The target was the medium/long-chain acyl-CoA thioesterase YigI.

Target sequence: MDQKTLEHLPPIHHHLGGHNIYWNDKNTELTIHYTALESFTNPRGTVEGGMICAMLDDVMGLFAFLANDSKPATTINLTMDFLRPCAVGEVLTKCRFIKQGKTVLNLESEAWQNNKMIARSTANFLVLD

Starting minibinder sequence: SERILSAKELAEMIREKLTKRAKSLLRKDPDNPEGKELLAKLNGLGEDEESNAIVVSLSQKFI

All structures and binding effects described here were predicted computationally rather than measured.

The first variant, Glu2Ile/Ala11Thr, replaced a loop glutamate that packed on target Tyr22, hydrogen-bonded to Thr31 and formed a salt bridge with Lys94, along with a helix 1 alanine that grazed target Thr5. The predicted effect on binding, judged against the starting baseline, was a large reduction. No reliable binding mode emerged, and neither substitution could be singled out.

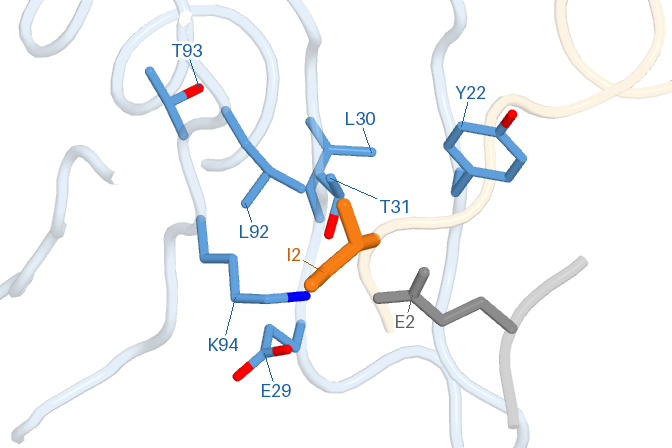
Glu2Ile overlaid on the baseline pose near target Tyr22, Thr31 and Lys94, with the old side chain gray, the new one orange and target residues blue. Only one of the repeated predictions is pictured each time, with dashes for its possible hydrogen bonds; the discussion ignores those that don't recur across predictions.

Met13Val/Lys28Leu/Gln60Gly/Phe62Met altered both helices 1 and 3. On the target, Met13 had packed against Trp23 and Leu66, Lys28 had paired with Asp129, Gln60 had bonded to the His8 backbone, and Phe62 had rested on Phe65 and Pro72. Together, the substitutions gave a severely compromised predicted affinity. The complex could not be modelled with confidence, perhaps because several anchors were disturbed at once.

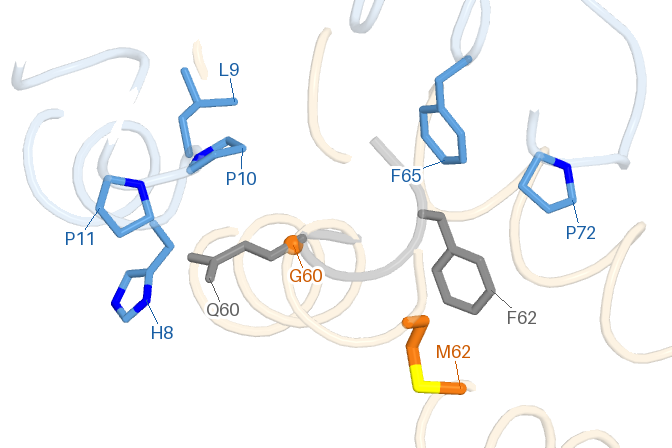
Gln60Gly and Phe62Met overlaid on the baseline pose near target His8, Pro10, Phe65 and Pro72.

Ile14Leu exchanged a helix 1 residue lying against target Phe65 for its isomer. Afterwards, the computed affinity was about the same, and the baseline stood. Leucine also reached target Leu66, while binder Ser59 lost contact with Phe65, suggesting an even trade in packing.

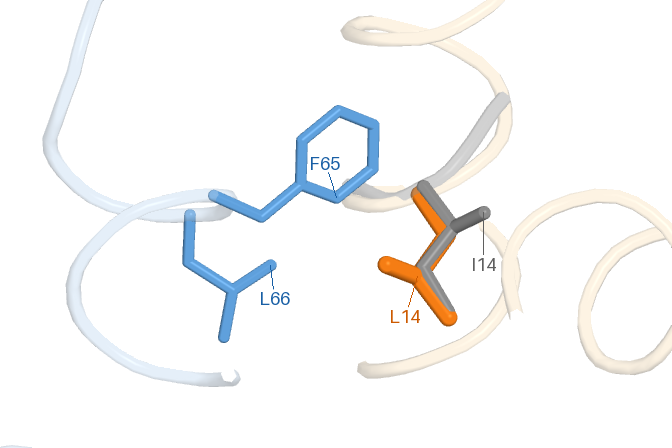
Ile14Leu with target Phe65 and Leu66.

Phe62Tyr added a hydroxyl to the helix 3 ring that sat on target Phe65 and Pro72. For this variant, predicted affinity rose, and it became the baseline. Tyrosine kept the same partners, so the contacts did not explain the gain.

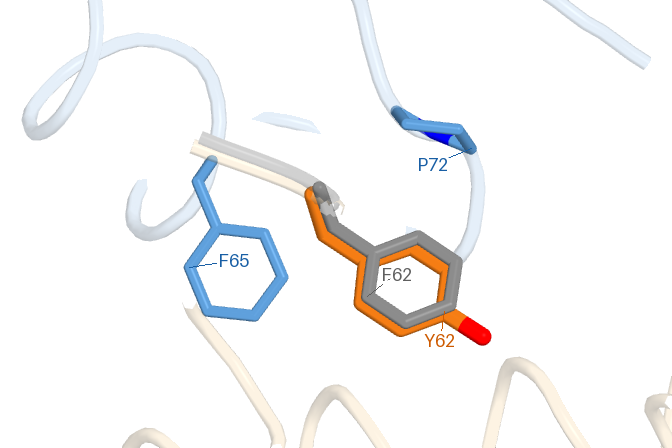
Phe62Tyr with target Phe65 and Pro72.

Ser1Asn changed the binder's first residue, which hydrogen-bonded to target Asp25 through both backbone and side chain. It was expected to leave binding essentially as it was, and was not kept. Only the backbone bond survived, implying that the side-chain bond contributed little.

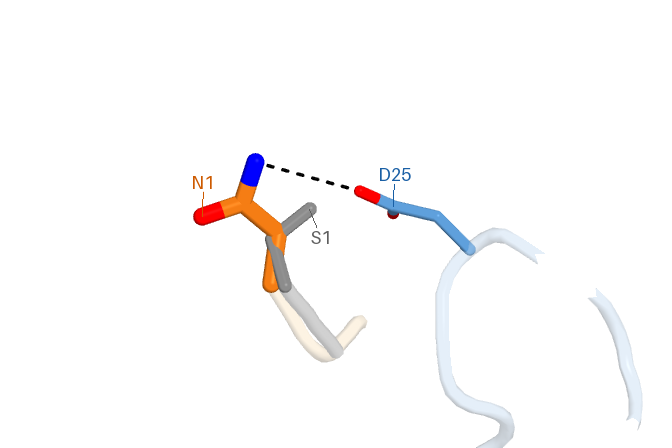
Ser1Asn with target Asp25.

Ile63Tyr enlarged the binder's last residue, which nestled among target Pro10, Leu62 and Phe65. Its predicted effect on binding was a steep reduction, and no dependable pose was found. A long, polar-tipped ring probably did not fit a hydrophobic site suited to a compact aliphatic group.

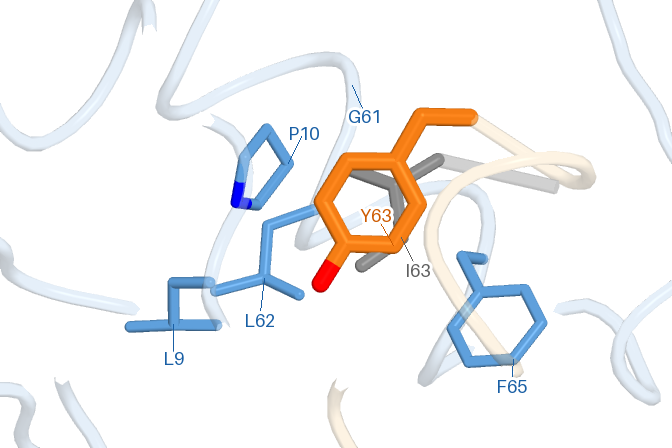
Ile63Tyr with target Pro10, Leu62 and Phe65.

Glu2Phe replaced the loop glutamate, which in this baseline touched target Asn24, bonded to Thr31 and Lys94, and lay near the like-charged Glu29. Introduced into the binder, it gave a compromised predicted affinity and was discarded. Phenylalanine packed only on target Tyr22, and so bulky a group may have been poorly accommodated in this loop.

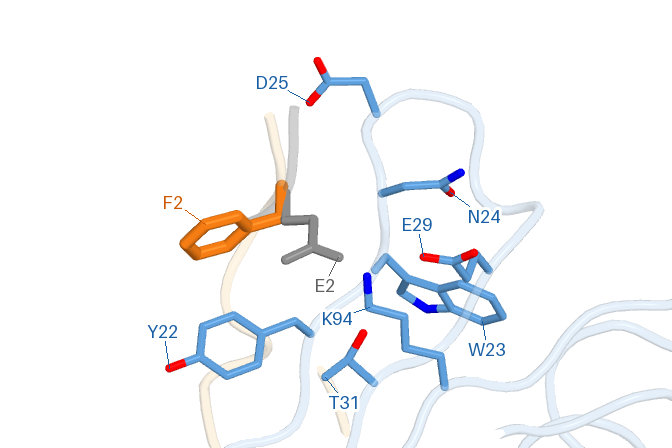
Glu2Phe with target Tyr22, Asn24, Thr31 and Lys94.

Glu2Asn/Leu10Phe/Met13Tyr/Gln60Trp combined another change to that glutamate with three aromatic substitutions. Leu10 had contacted target Leu9 and Leu66, Met13 target Trp23 and Leu66, and Gln60 target His8, Leu9 and Pro10. After these changes, the modelled affinity was lower, and the baseline was retained. Asn2 bonded to target Asn24, and the rings found new partners, with Trp60 reaching target His13, Ile21, Ile32 and Asp58. However, the binder shifted, and its Arg3 slipped from target Trp23 to Asp25. The added bulk may have forced a less favorable placement.

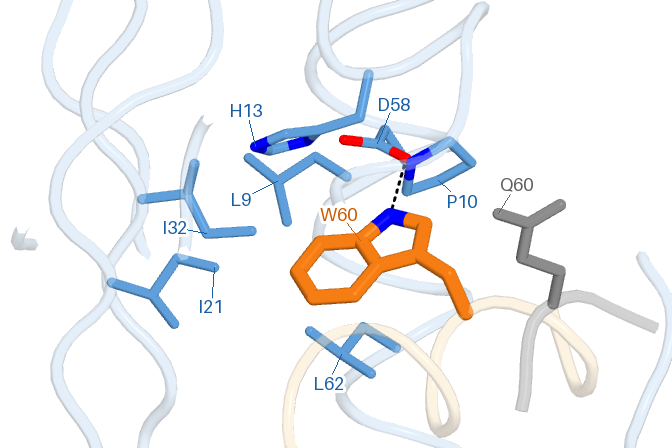
Gln60Trp with target Pro10, His13, Ile21, Ile32 and Asp58.

Glu2Pro again removed the glutamate that bonded to target Thr31 and Lys94. Predicted affinity rose, and the variant became the baseline. Proline packed on target Tyr22, while binder Ser1 and Arg3 lost backbone bonds to target Asp25 and Trp23. The glutamate's polar contacts were thus apparently dispensable. Since phenylalanine had also removed the charge and touched Tyr22, the advantage plausibly came from proline's compactness or its restraint of the backbone.

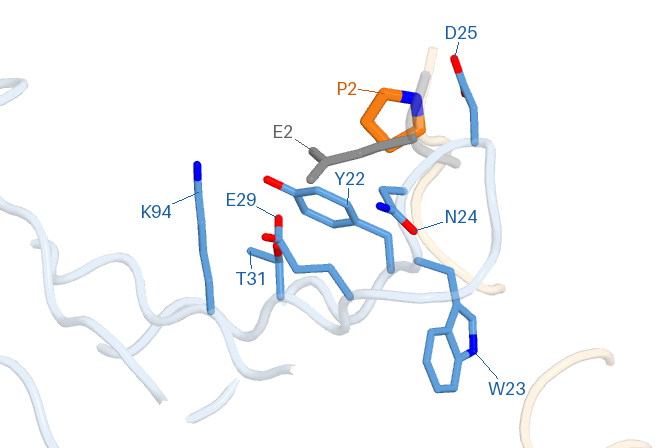
Glu2Pro with target Tyr22, Asn24, Thr31 and Lys94.

Ile4Glu/Ala7Gly/Ser24Tyr involved a loop isoleucine lying on target Asn20 and Tyr22, an alanine against target Asp2, Thr5 and Leu6, and a helix 1 serine that brushed target Ser70. The combination was expected to improve binding and was carried forward. Glu4 hydrogen-bonded to target Asn20 while still packing on Tyr22, Gly7 made only faint contact, and Tyr24 lay along target Lys71 and bonded to Asp129. Binder Arg3 also regained its backbone pairing with target Trp23. The new polar bonds may have helped, although no substitution was tested alone.

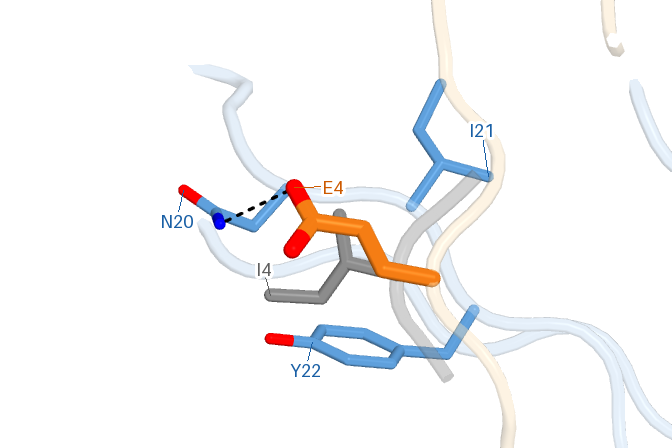
Ile4Glu with target Asn20, Ile21 and Tyr22.

Arg21Tyr replaced a helix 1 arginine that packed on target Pro72 and bonded to the Asp129 backbone. Its predicted effect on binding was neutral, leaving the baseline unchanged. Tyrosine kept the packing without the hydrogen bond, which therefore seemed inessential.

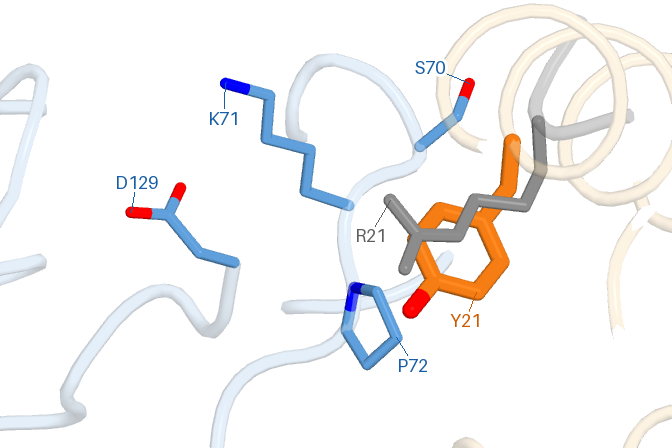
Arg21Tyr with target Pro72 and Asp129.

Arg3Glu/Ser6Asn/Arg21Thr/Glu49Pro affected four binder residues. Arg3 had paired with target Trp23 and bonded to Asn24 and Asn27, Ser6 had skimmed target Asp2, Arg21 had contacted target Pro72 and Asp129, and Glu49 had lain against target Met1 and Lys4. The set gave a badly compromised predicted affinity, with no credible pose. Charge reversal near the target's acidic Asp25 was one possible cause among several.

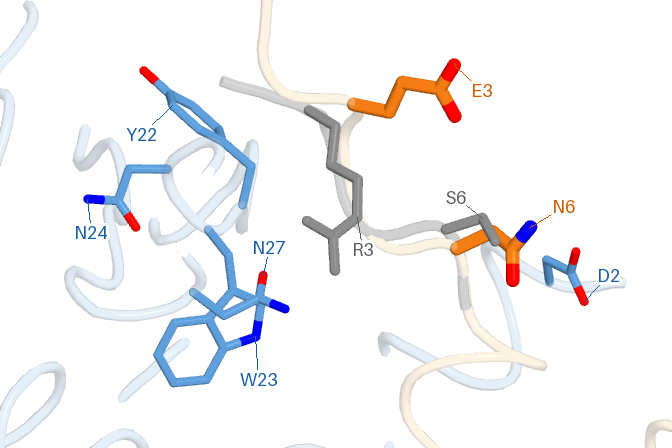
Arg3Glu and Ser6Asn with target Asp2, Trp23, Asn24 and Asn27.

Leu5Met changed a loop residue that paired with the backbone of target Ile21 and packed on Ile21 and Trp23. The computed affinity was much the same afterwards, and leucine stayed. Methionine preserved these contacts and added target Leu66, suggesting that either hydrophobic side chain sufficed.

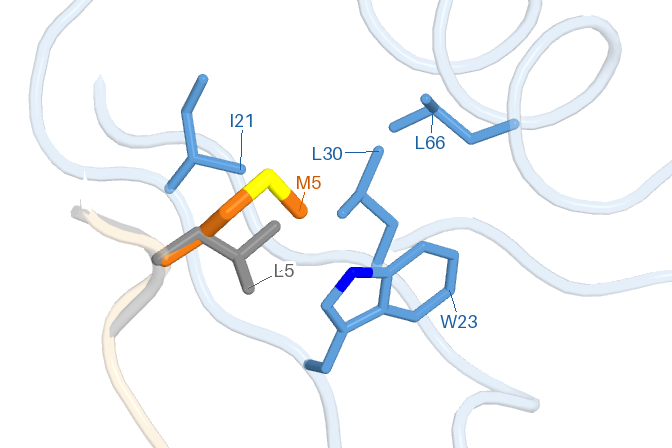
Leu5Met with target Ile21, Trp23 and Leu66.

Ser59Ala/Gln60His modified adjacent helix 3 residues, the first touching target Phe65 and the second bonded to the target's His8 backbone beside Leu9 and Pro10. Predicted affinity rose relative to the baseline, and both were adopted. Ala59 remained on Phe65, and His60 kept the hydrogen bond and the Pro10 contact. Alanine, which favors helices, may have better suited its aromatic neighbor, but the two contributions were not separated.

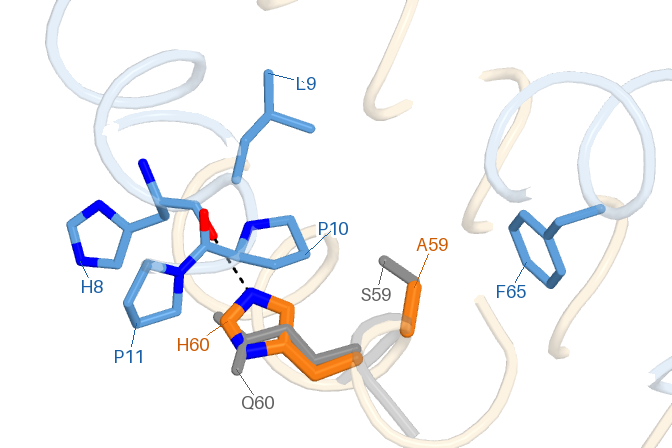
Ser59Ala and Gln60His with target His8, Pro10 and Phe65.

Ser6Thr/Arg21Tyr/Glu50Met/Lys61Pro altered the serine bordering target Asp2 and Leu6, the arginine contacting target Pro72 and Asp129, and two helix 3 residues without lasting target contacts. It was expected to strengthen binding and became the baseline. Tyr21 packed on target Ser70 and Pro72, whereas Thr6 remained marginal and Met50 and Pro61 made no persistent contact. Because Arg21Tyr alone had been neutral in an earlier baseline, the contacts offered no clear explanation.

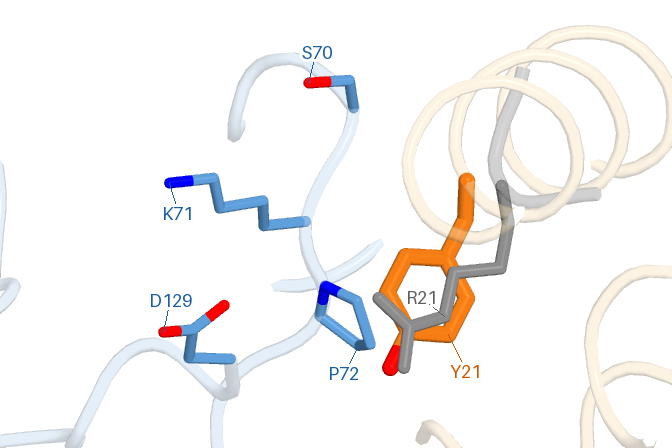
Arg21Tyr with target Ser70, Pro72 and Asp129.

Arg3Asp/Leu18Ala replaced the arginine, which paired with target Trp23 and now formed a salt bridge with Asp25, and shortened a helix 1 leucine resting on target Phe65. The predicted effect on binding was a large reduction, and no trustworthy complex was obtained. Repulsion from Asp25, lost hydrophobic packing, or both could have been responsible.

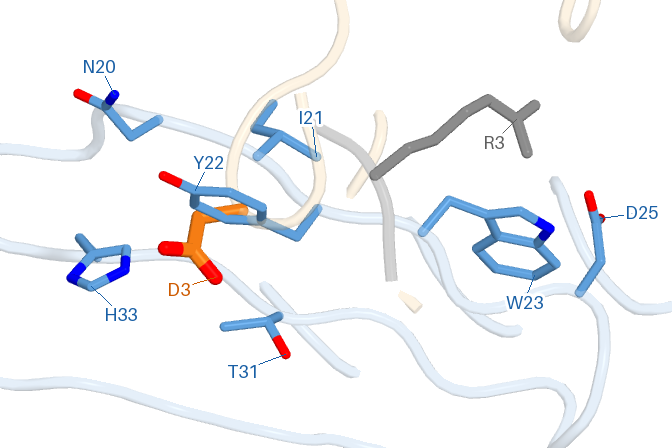
Arg3Asp overlaid on the baseline pose near target Tyr22, Trp23 and Asp25.

The best design was therefore the baseline established by Ser6Thr/Arg21Tyr/Glu50Met/Lys61Pro, which also carried Glu2Pro, Ile4Glu, Ala7Gly, Ser24Tyr, Ser59Ala, Gln60His and Phe62Tyr. Its interface was modelled with confidence, and it was predicted to bind far better than the starting design.

Final sequence: SPRELTGKELAEMIREKLTKYAKYLLRKDPDNPEGKELLAKLNGLGEDEMSNAIVVSLAHPYI

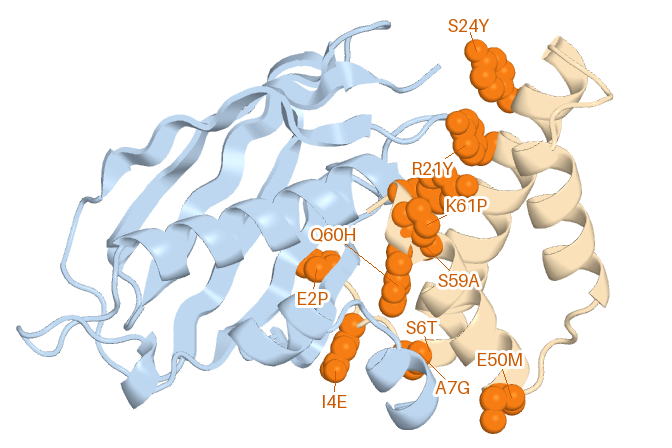
The final complex, with the target pale blue, the binder pale orange and side chains that differ from the start shown as orange spheres.

Overall, the predictions favored hydrophobic coverage of target Phe65 and Leu66 by binder Leu10, Met13, Ile14, Leu18, Ala59 and Ile63, with tyrosine preferred to phenylalanine at position 62. They also favored an N-terminal binder loop paired with the backbone of target Ile21 and Trp23, carrying proline at position 2, arginine at 3 and leucine or methionine at 5. Around this core, the best design placed Glu4 at target Asn20, His60 at the target's His8 backbone, Lys20 at target Asp69, and Tyr24 and Lys28 at target Asp129, although their individual contributions were not established. Aromatic residues at binder positions 2 and 63 were disfavored. So, within combined substitutions, were an acidic residue at position 3, several large rings added together, and the trimming of side chains that covered the hydrophobic patch.